# Tuning a minibinder against a putative (3R)-hydroxymyristoyl-ACP dehydratase

The target is a putative (3R)-hydroxymyristoyl-acyl-carrier-protein dehydratase from Pseudomonadota, possibly a single domain of it. The binding site combines a strand, the loop that follows it, a neighbouring helix and nearby loops.

Target sequence: MPLDRDWIAQRIPHAGAMCLLDRVLTWDAGRLRCVAVSHLSPGNPLRAGGRLSVVCGIEYAAQATAVHGALRSAGEGEAPRSGFLVSVRDVEFHVRRLDTLDGDLVVEVECLTGDGNDALYRFRLLAADGRELLTGRLAVRLDAEAGEGGVKP

Starting minibinder, 71 residues: MKTKTYEDKKGNQLIVLLDDDNKLIASAYISKSGHIFVDPDDDGKILLPEEPDKKKYVTLDELEKYGFKEI

Predicted complex (target, then binder):
């Protein structure tokens, strides 16, 4: 029963090539681990000058929190709620580019706190060999009327 | 590598990635509405994607003039 790219694209507001994630590997009420392959795609809309900067990893993390929120809502029998990124804190980067990686990109998010309208997540992006590429924290707000979580080129 | 984070009074964030010599590697702008704009910097400039009438490209030294303070 794969939670694959088609499943993800139906649950987040990002269409086509802007759906950066490929599939969910594992999840529970507090965390999600998923993978992406879009960092290897020349058609990735976040590429500039032919490169995919490591700072684009923040959008990967944001999409992972949206997927986690959708899974949690479905598991609780609640209507889907859209959200948007409020802030990013404590970000550390350990590489310059994502497009030069070999293999899948692993995206992990863990919900640290949350109430009905706000959630704080910790995130990590890893190379296939387990090397950390970037880490940080995201705050997201649910049911925001202004926009949706995600990156615009 | 070093990361610096800035905010303006409107709630927009800017994340700046620098090398060990304080040269700009990349930046990400997060609008108050949650939209992320990224710029892989080849020329030492940071993209401030404000209103549609113009995009601004500024240097790191100019950020305070545009209302950004390090947090």
């Amino acid at each position: 029963m794969p939670l694959d790219r088609d499943w993800i694209a139906q649950r987040i507001p990002h269409a086509g090539a802007m759906c950066l994630l490929d599939r969910v590997l594992t999840w529970d009420a507090g965390r999600l681990r998923c993978v992406a392959v879009s960092h290897l795609s020349p058609g990735n809309p976040l590429r500039a000058g032919g490169r995919l900067s490591v700072v684009c990893g923040i959008e990967y993390a944001a999409q992972a929190t949206a997927v986690h929120g959708a899974l949690r809502s479905a598991g609780e029998g609640e209507a889907p709620r859209s959200g948007f990124l409020v802030s990013v804190r404590d970000v550390e980067f350990h590489v310059r580019r994502l497009d030069t990686l070999d293999g899948d990109l692993v995206v992990e998010v863990e919900c640290l706190t949350g109430d009905g309208n706000d959630a704080l997540y910790r995130f990590r992006l890893l190379a296939a060999d387990g090397r950390e590429l970037l880490t940080g924290r995201l705050a997201v707000r649910l049911d925001a009327e202004a926009g949706e979580g995600g990156v615009k080129p | 590598m070093k990361t610096k984070t800035y905010e303006d009074k409107k709630g927009n964030q800017l994340i700046v990635l620098l090398d060990d010599d304080n040269k700009l590697i990349a930046s990400a702008y997060i609008s108050k509405s949650g939209h992320i704009f990224v710029d892989p910097d080849d020329d030492g400039k940071i993209l401030l994607p404000e209103e549609p009438d113009k995009k601004k490209y500024v240097t790191l030294d100019e950020l305070e003039k545009y209302g950004f303070k390090e947090i």

All structures and binding outcomes here are computed, not measured, and may be mistaken.

## 1. Q13W and P40Y

Binder Gln13, on the second strand, rests against target Ser87 and hydrogen-bonds to the backbone of Val88. Binder Pro40, in a loop, contacts target Ala48. Both become large aromatics.

Together, the substitutions sharply reduce predicted affinity for the target. The variant cannot be placed reliably, so it has no new contacts to interpret. Added bulk may obstruct docking, but either change could be responsible. The starting design remains the current lead.

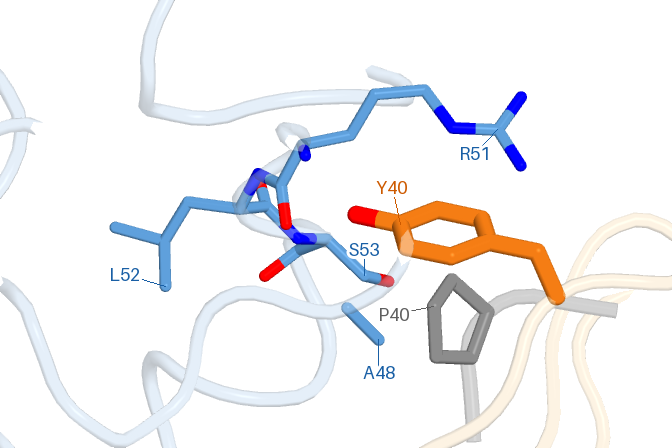
P40Y with target Ala48, Arg51, Leu52 and Ser53, showing the old side chain in gray, the new one in orange and target residues in blue. The close-ups each come from a single predicted structure, whose polar contacts are dashed; a bond that most other predictions lack is treated as absent in the text.

## 2. Q13K

Binder Gln13, which touches target Ser87 and bonds to the Val88 backbone, now changes alone to a positively charged lysine.

Q13K weakens modelled binding and is set aside. Lysine contacts target Val86 and Ser87, and its hydrogen bond goes to the backbone of Val86 instead of Val88. Glutamine's amide can both donate and accept hydrogen bonds, which probably suits this exposed backbone better than an amine that only donates.

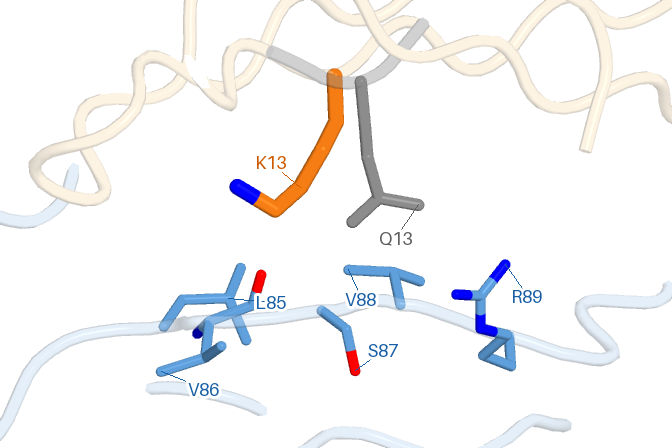
Q13K beside the target segment from Leu85 to Arg89.

## 3. V38P

Binder Val38, on the fourth strand, lies against Val55 and Cys56 of the target helix. Proline is similar in size but restricts the backbone.

Predicted binding by the V38P variant surpasses that of the current lead, and the change is kept. Pro38 contacts target Cys56. Elsewhere, binder Gln13 gains a hydrogen bond to the target Val86 backbone, while binder Asp42 loses its salt bridge with target Arg51. Proline may favor a shape that seats the binder better, though the contacts alone do not explain the gain.

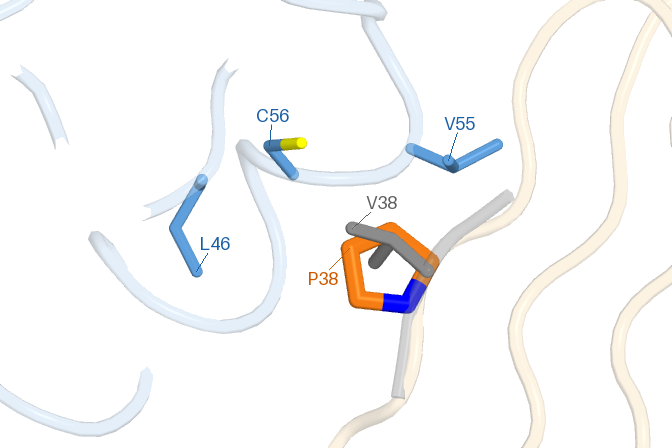
V38P with target Leu46, Val55 and Cys56.

## 4. I30V

Binder Ile30, on the third strand, meets target Leu85 and Val88. Valine shortens it by one carbon.

For the I30V variant, computed binding persists about unchanged, and the current lead keeps isoleucine. Val30 still reaches Leu85 but no longer Val88, suggesting that the extra reach contributes little.

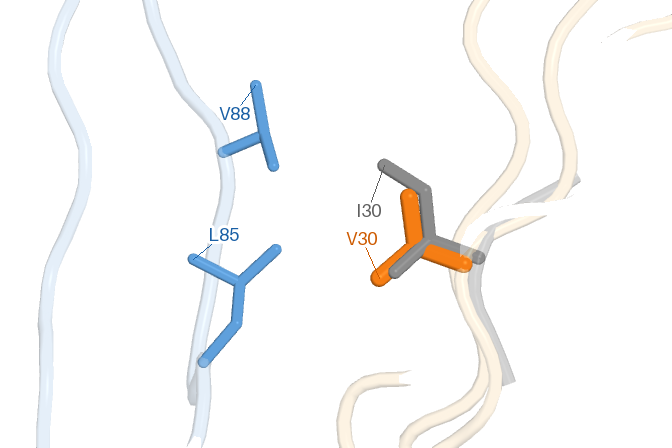
I30V with target Leu85 and Val88.

## 5. D19R

Binder Asp19 sits in a loop, just within reach of target Arg96. The change reverses its charge.

The modelled interaction made by the D19R variant loses much strength against the current lead, so Asp19 stays. Arg19 puts a positive charge close to target Arg96, and binder Gln13 loses its bond to target Val86. Repulsion is the likely cause, since charges act on each other even without tight contact.

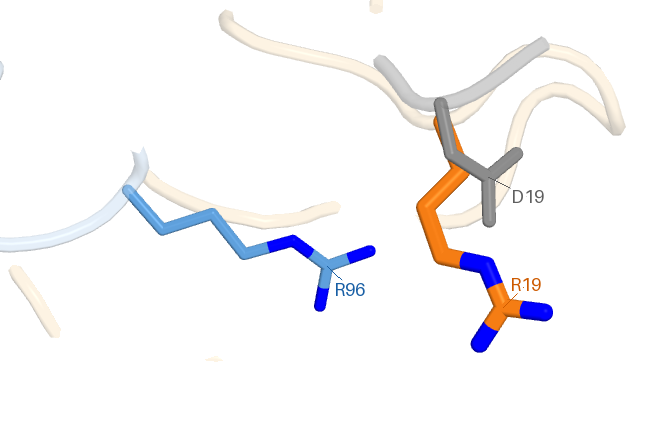
D19R with target Arg96.

## 6. S33Y

Binder Ser33, a loop residue that grazes target Phe84, becomes a much larger tyrosine.

Should S33Y be adopted, the target is expected to be held about equally tightly. Tyr33 only brushes target Phe84 and Leu85, so its ring probably buries too little surface to matter. The current lead is unchanged.

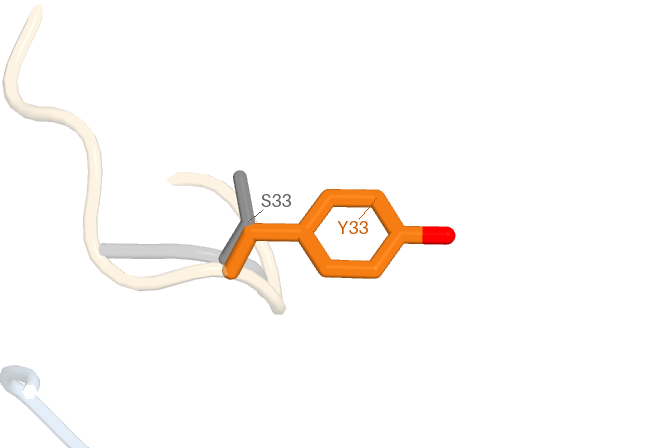
S33Y, with no target residue near enough to be drawn.

## 7. E7S, Q13R and I15L

Binder Glu7, on the first strand, forms a salt bridge with target Arg89. Binder Gln13 now touches target Ser87 and hydrogen-bonds to Arg89 and the backbones of Val86 and Val88. Binder Ile15, on the second strand, sits against target Val88 and Phe93.

The triple substitution greatly reduces predicted affinity and is dropped. Ser7 makes no lasting contact, Arg13 retains only the Val86 bond, and Leu15 meets target Ile58, Val91 and Phe93. Binder Ala28 also parts from target Val55, and binder Ile71 from target Arg89. Dismantling the polar network around Arg89 is a plausible cause, but the changes cannot be judged separately.

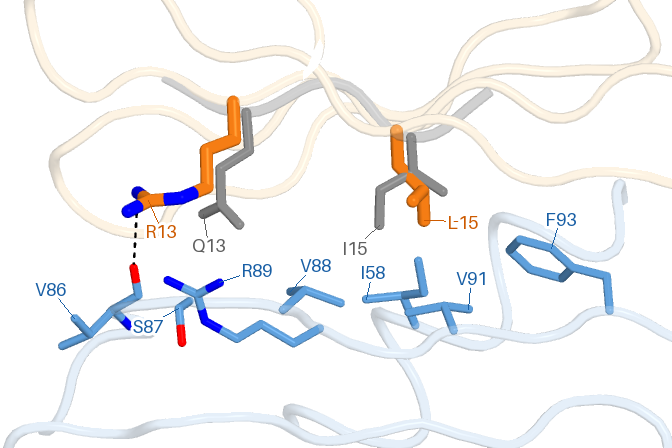
Q13R and I15L with target Ile58, Val86 through Arg89, Val91 and Phe93.

## 8. I15V

Binder Ile15, in contact with target Val88 and Phe93, is trimmed to valine.

I15V leaves predicted binding essentially unchanged and is not taken up. Val15 keeps Phe93 and trades Val88 for target Ile58, so this hydrophobic patch seems to accept a smaller branched residue. Binder Gln13 loses its bonds to target Val86 and Arg89 at no evident cost, which cautions against blaming other outcomes on those bonds alone.

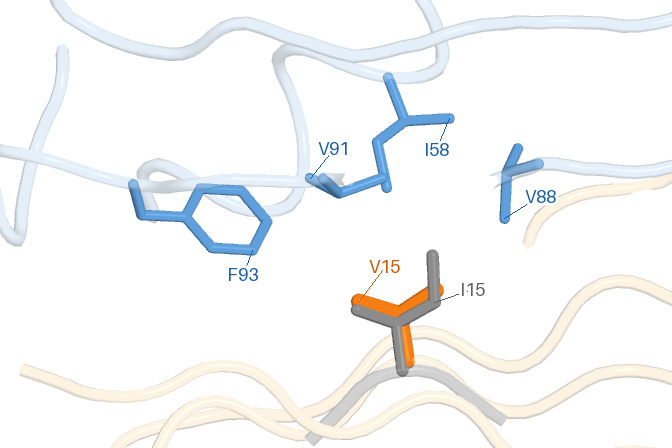
I15V with target Ile58, Val88, Val91 and Phe93.

## 9. I25L and A28R

On the binder's third strand, Ile25 leans on target Arg96 and Ala28 on target Val55.

Computed binding by the double variant trails that of the current lead by a wide margin, and neither change is kept. Leu25 still contacts Arg96, while Arg28 reaches target Val55 and Cys56 and forms a salt bridge with Glu59. However, binder Thr3 loses its hydrogen bond to the target Val91 backbone, and Gln13 its bonds to target Val86 and Arg89. The long arginine may shift the binder enough to outweigh its new salt bridge, although I25L could contribute.

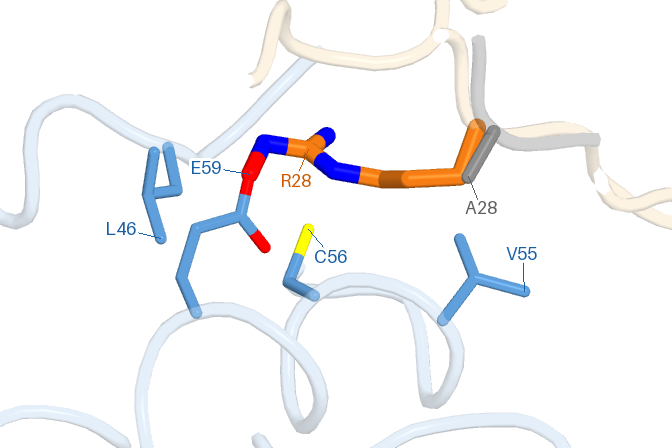
A28R with target Leu46, Val55, Cys56 and Glu59.

## 10. I25Y and A28G

Here binder Ile25, against target Arg96, grows to tyrosine, while binder Ala28, against target Val55, gives up its methyl group.

For this variant, modelled binding deteriorates severely, and the current lead stands. Tyr25 stays on Arg96, but Gly28 hardly reaches Val55. Binder Leu17 gains contact with Val55, while Thr3 loses both its packing and its hydrogen bond at target Val91. Glycine may loosen the strand, or tyrosine may displace the neighbouring contacts.

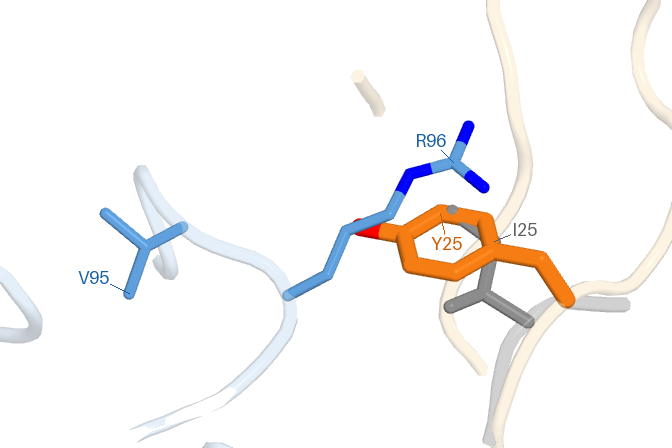
I25Y with target Val95 and Arg96.

## 11. M1I, T5F and S33L

Binder Met1 lies along target Phe93, His94 and Val95. Binder Thr5, on the first strand, skims target Val88, and binder Ser33 skims target Phe84.

The predicted interaction loses a great deal of strength against the current lead, and the variant is discarded. Ile1 keeps methionine's partners, Phe5 presses on target Arg89 and Val91, and Leu33 remains peripheral. Binder Thr3 loses its packing against Val91, binder Gln13 trades contacts with target Val86 and Ser87 for packing on Val88, and binder Leu17 picks up target Val55. Phenylalanine may crowd its neighbours, but its effect is not isolated.

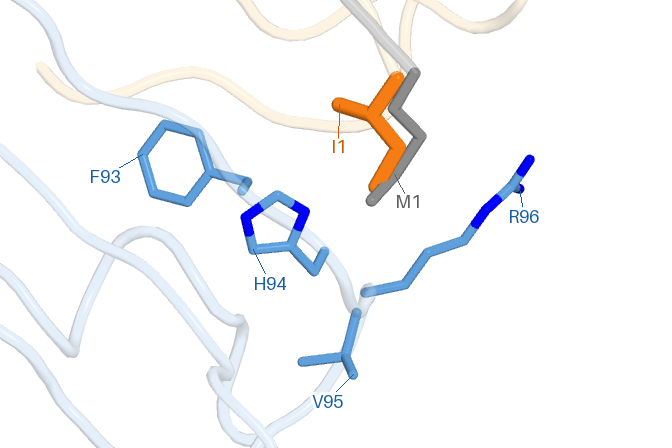
M1I with target Phe93, His94, Val95 and Arg96.

## 12. S33Y, P40G and K55P

These changes all lie in binder loops. Ser33 grazes target Phe84, Pro40 rests on target Ala48 and Ser53, and Lys55 has no persistent target contact.

Should the set be adopted, the target is predicted to be held more tightly, so it becomes the current lead. Tyr33 lightly touches target Phe84 and Leu85, Gly40 does the same at Arg51 and Ser53, and Pro55 stays off the interface. These contacts do not explain the gain. Since S33Y alone is neutral, altered loop geometry from P40G, K55P or both is a reasonable guess.

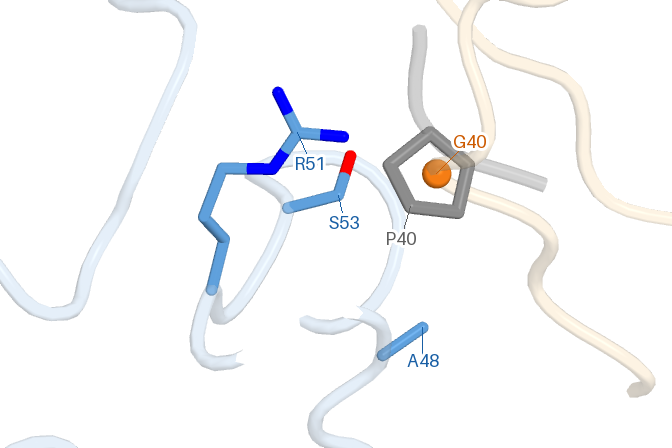
P40G with target Ala48, Arg51 and Ser53.

## 13. D39Y and D41L

Binder Asp39, on the fourth strand, makes marginal contact with target Val55. Asp41, in the following loop, has no regular partner on the target.

The paired substitution enhances computed affinity and is carried forward. Tyr39 remains marginal at Val55, while Leu41 settles against target Ala48. The new hydrophobic contact may help, as may removing charges that are costly to shield from water. Neither change can take sole credit.

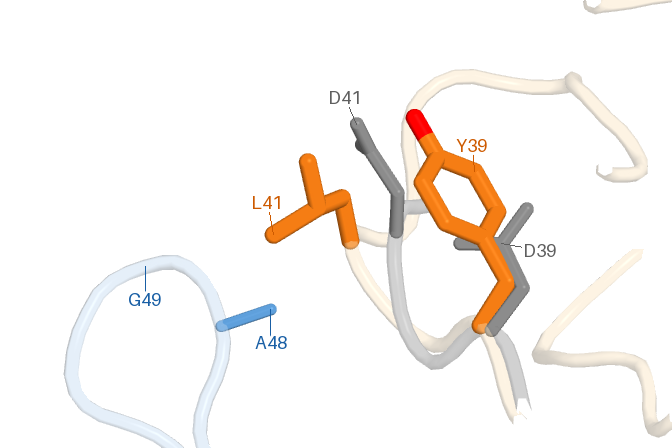
D41L and D39Y with target Ala48 and Gly49.

## 14. M1T and T5V

Binder Met1 spans target Phe93, His94 and Val95, while binder Thr5 lies at the fringe of target Val88 and Arg89.

M1T with T5V greatly weakens predicted binding, and both are rejected. Thr1 hydrogen-bonds to the Phe93 backbone but lacks methionine's packing, and Val5 makes no stable contact. Binder Thr3 loses packing on target Val91, and Gln13 its bonds to target Val86 and Arg89, though binder Ala28 regains target Val55. A short polar residue probably replaces methionine's broad contact poorly, but T5V may share the blame.

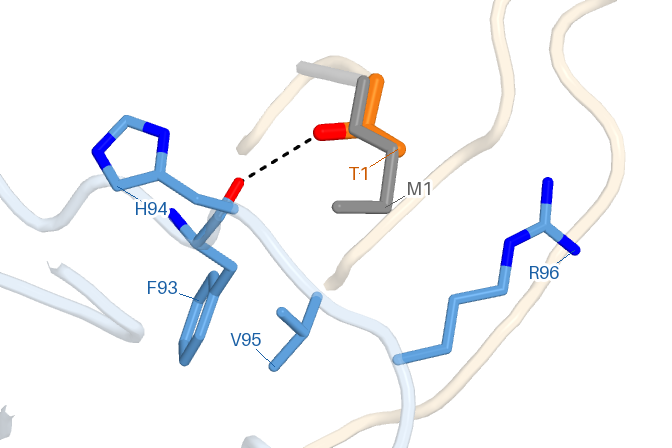
M1T with target Phe93, His94, Val95 and Arg96.

## 15. T5V, A26V and K32L

Binder Thr5 brushes target Val88 and Arg89. Binder Ala26, on the third strand, sits against target Val55, and binder Lys32, in a loop, just reaches target Phe84.

Modelled binding by this variant falls far behind that of the current lead, which is retained. Val5 grazes Val88, Val26 still meets Val55, and Leu32 finds no steady partner. Binder Ala28 regains Val55, but Glu7 loses its salt bridge to target Arg89, and Gln13 its bonds to target Val86 and Arg89. Extra bulk at position 26 may tilt the binder. T5V, shared with the previous trial, is also suspect.

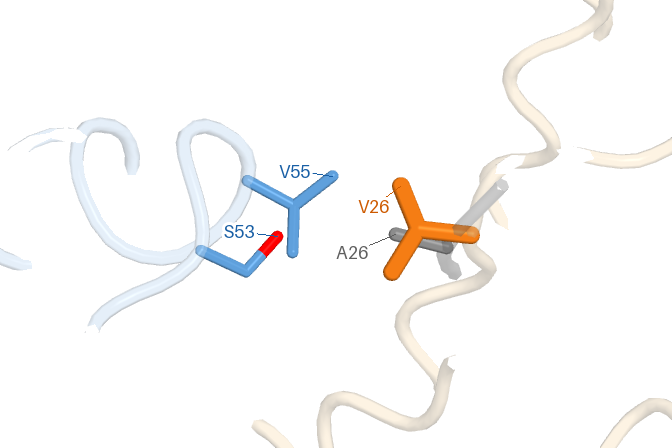
A26V with target Ser53 and Val55.

## 16. Y33F

Binder Tyr33, in faint contact with target Phe84 and Gly150, loses its hydroxyl group.

For the Y33F variant, binding is expected to stay about the same, and tyrosine remains. Phe33 only skims target Phe84 and Leu85, consistent with a peripheral position where neither ring nor hydroxyl adds much.

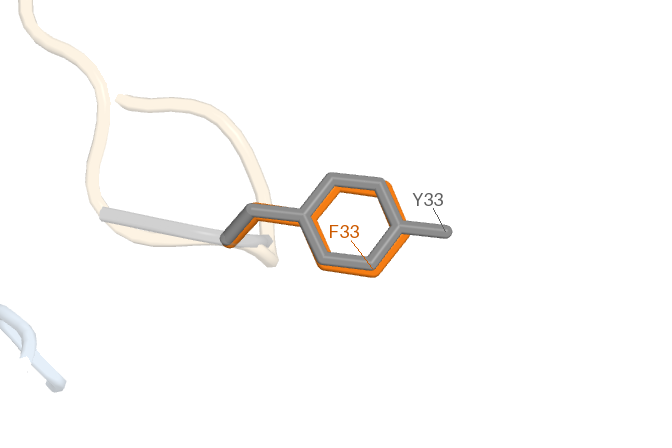
Y33F, with no target residue close enough to appear.

## The final design

The best design is the one from trial 13, carrying S33Y, V38P, D39Y, P40G, D41L and K55P. It is predicted to bind far better than the start, and its interface is modelled with confidence.

Final sequence: MKTKTYEDKKGNQLIVLLDDDNKLIASAYISKYGHIFPYGLDDGKILLPEEPDKPKYVTLDELEKYGFKEI

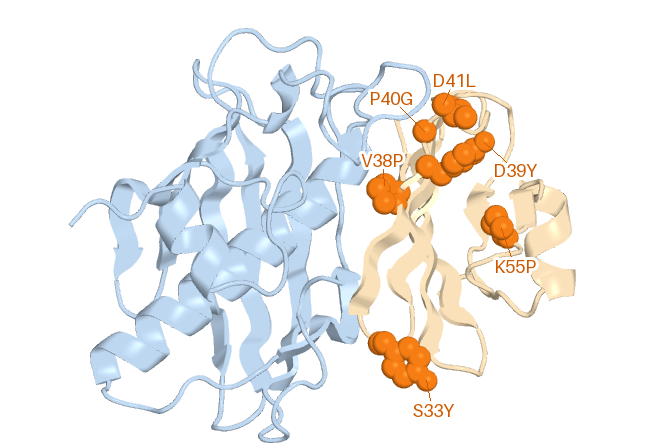
The final complex, with the target in pale blue, the binder in pale orange and side chains that differ from the start as orange spheres.

## What this target wants from a binder

Along the target strand and the loop after it, the predictions favor well-placed polar groups. Binder Gln13 offers an amide to the backbone at target Val86 and Val88, Glu7 a negative charge to target Arg89, and Thr3 a hydrogen bond to the target Val91 backbone. Of these positions, only 13 is tested alone, and lysine there does worse.

Hydrophobic contacts carry most of the rest. Binder Met1, Ile15 and Leu17 gather around target Phe93, and Ile25 lies on target Arg96. Binder Ile30 and Ile36 cover target Leu85, with Ile36 also reaching the helix. Valine is tolerated at binder position 15 or 30. Facing target Val55 and Cys56, the favored designs have alanines at 26 and 28 and proline at 38, the only gain traced to a single change. Binder Gly40 and Pro55, introduced with Tyr33, are favored as a group, as is Tyr39 with Leu41. Position 33 itself accepts serine, tyrosine or phenylalanine.

The predictions argue most clearly against a positive charge at binder position 19, beside target Arg96. With less certainty, because the changes come in combinations, they also disfavor replacing Met1, Thr5 or Glu7, putting bulky residues at 13, and reshaping positions 25, 26 and 28. A new salt bridge or hydrogen bond does not ensure better predicted binding when existing contacts are lost along the way.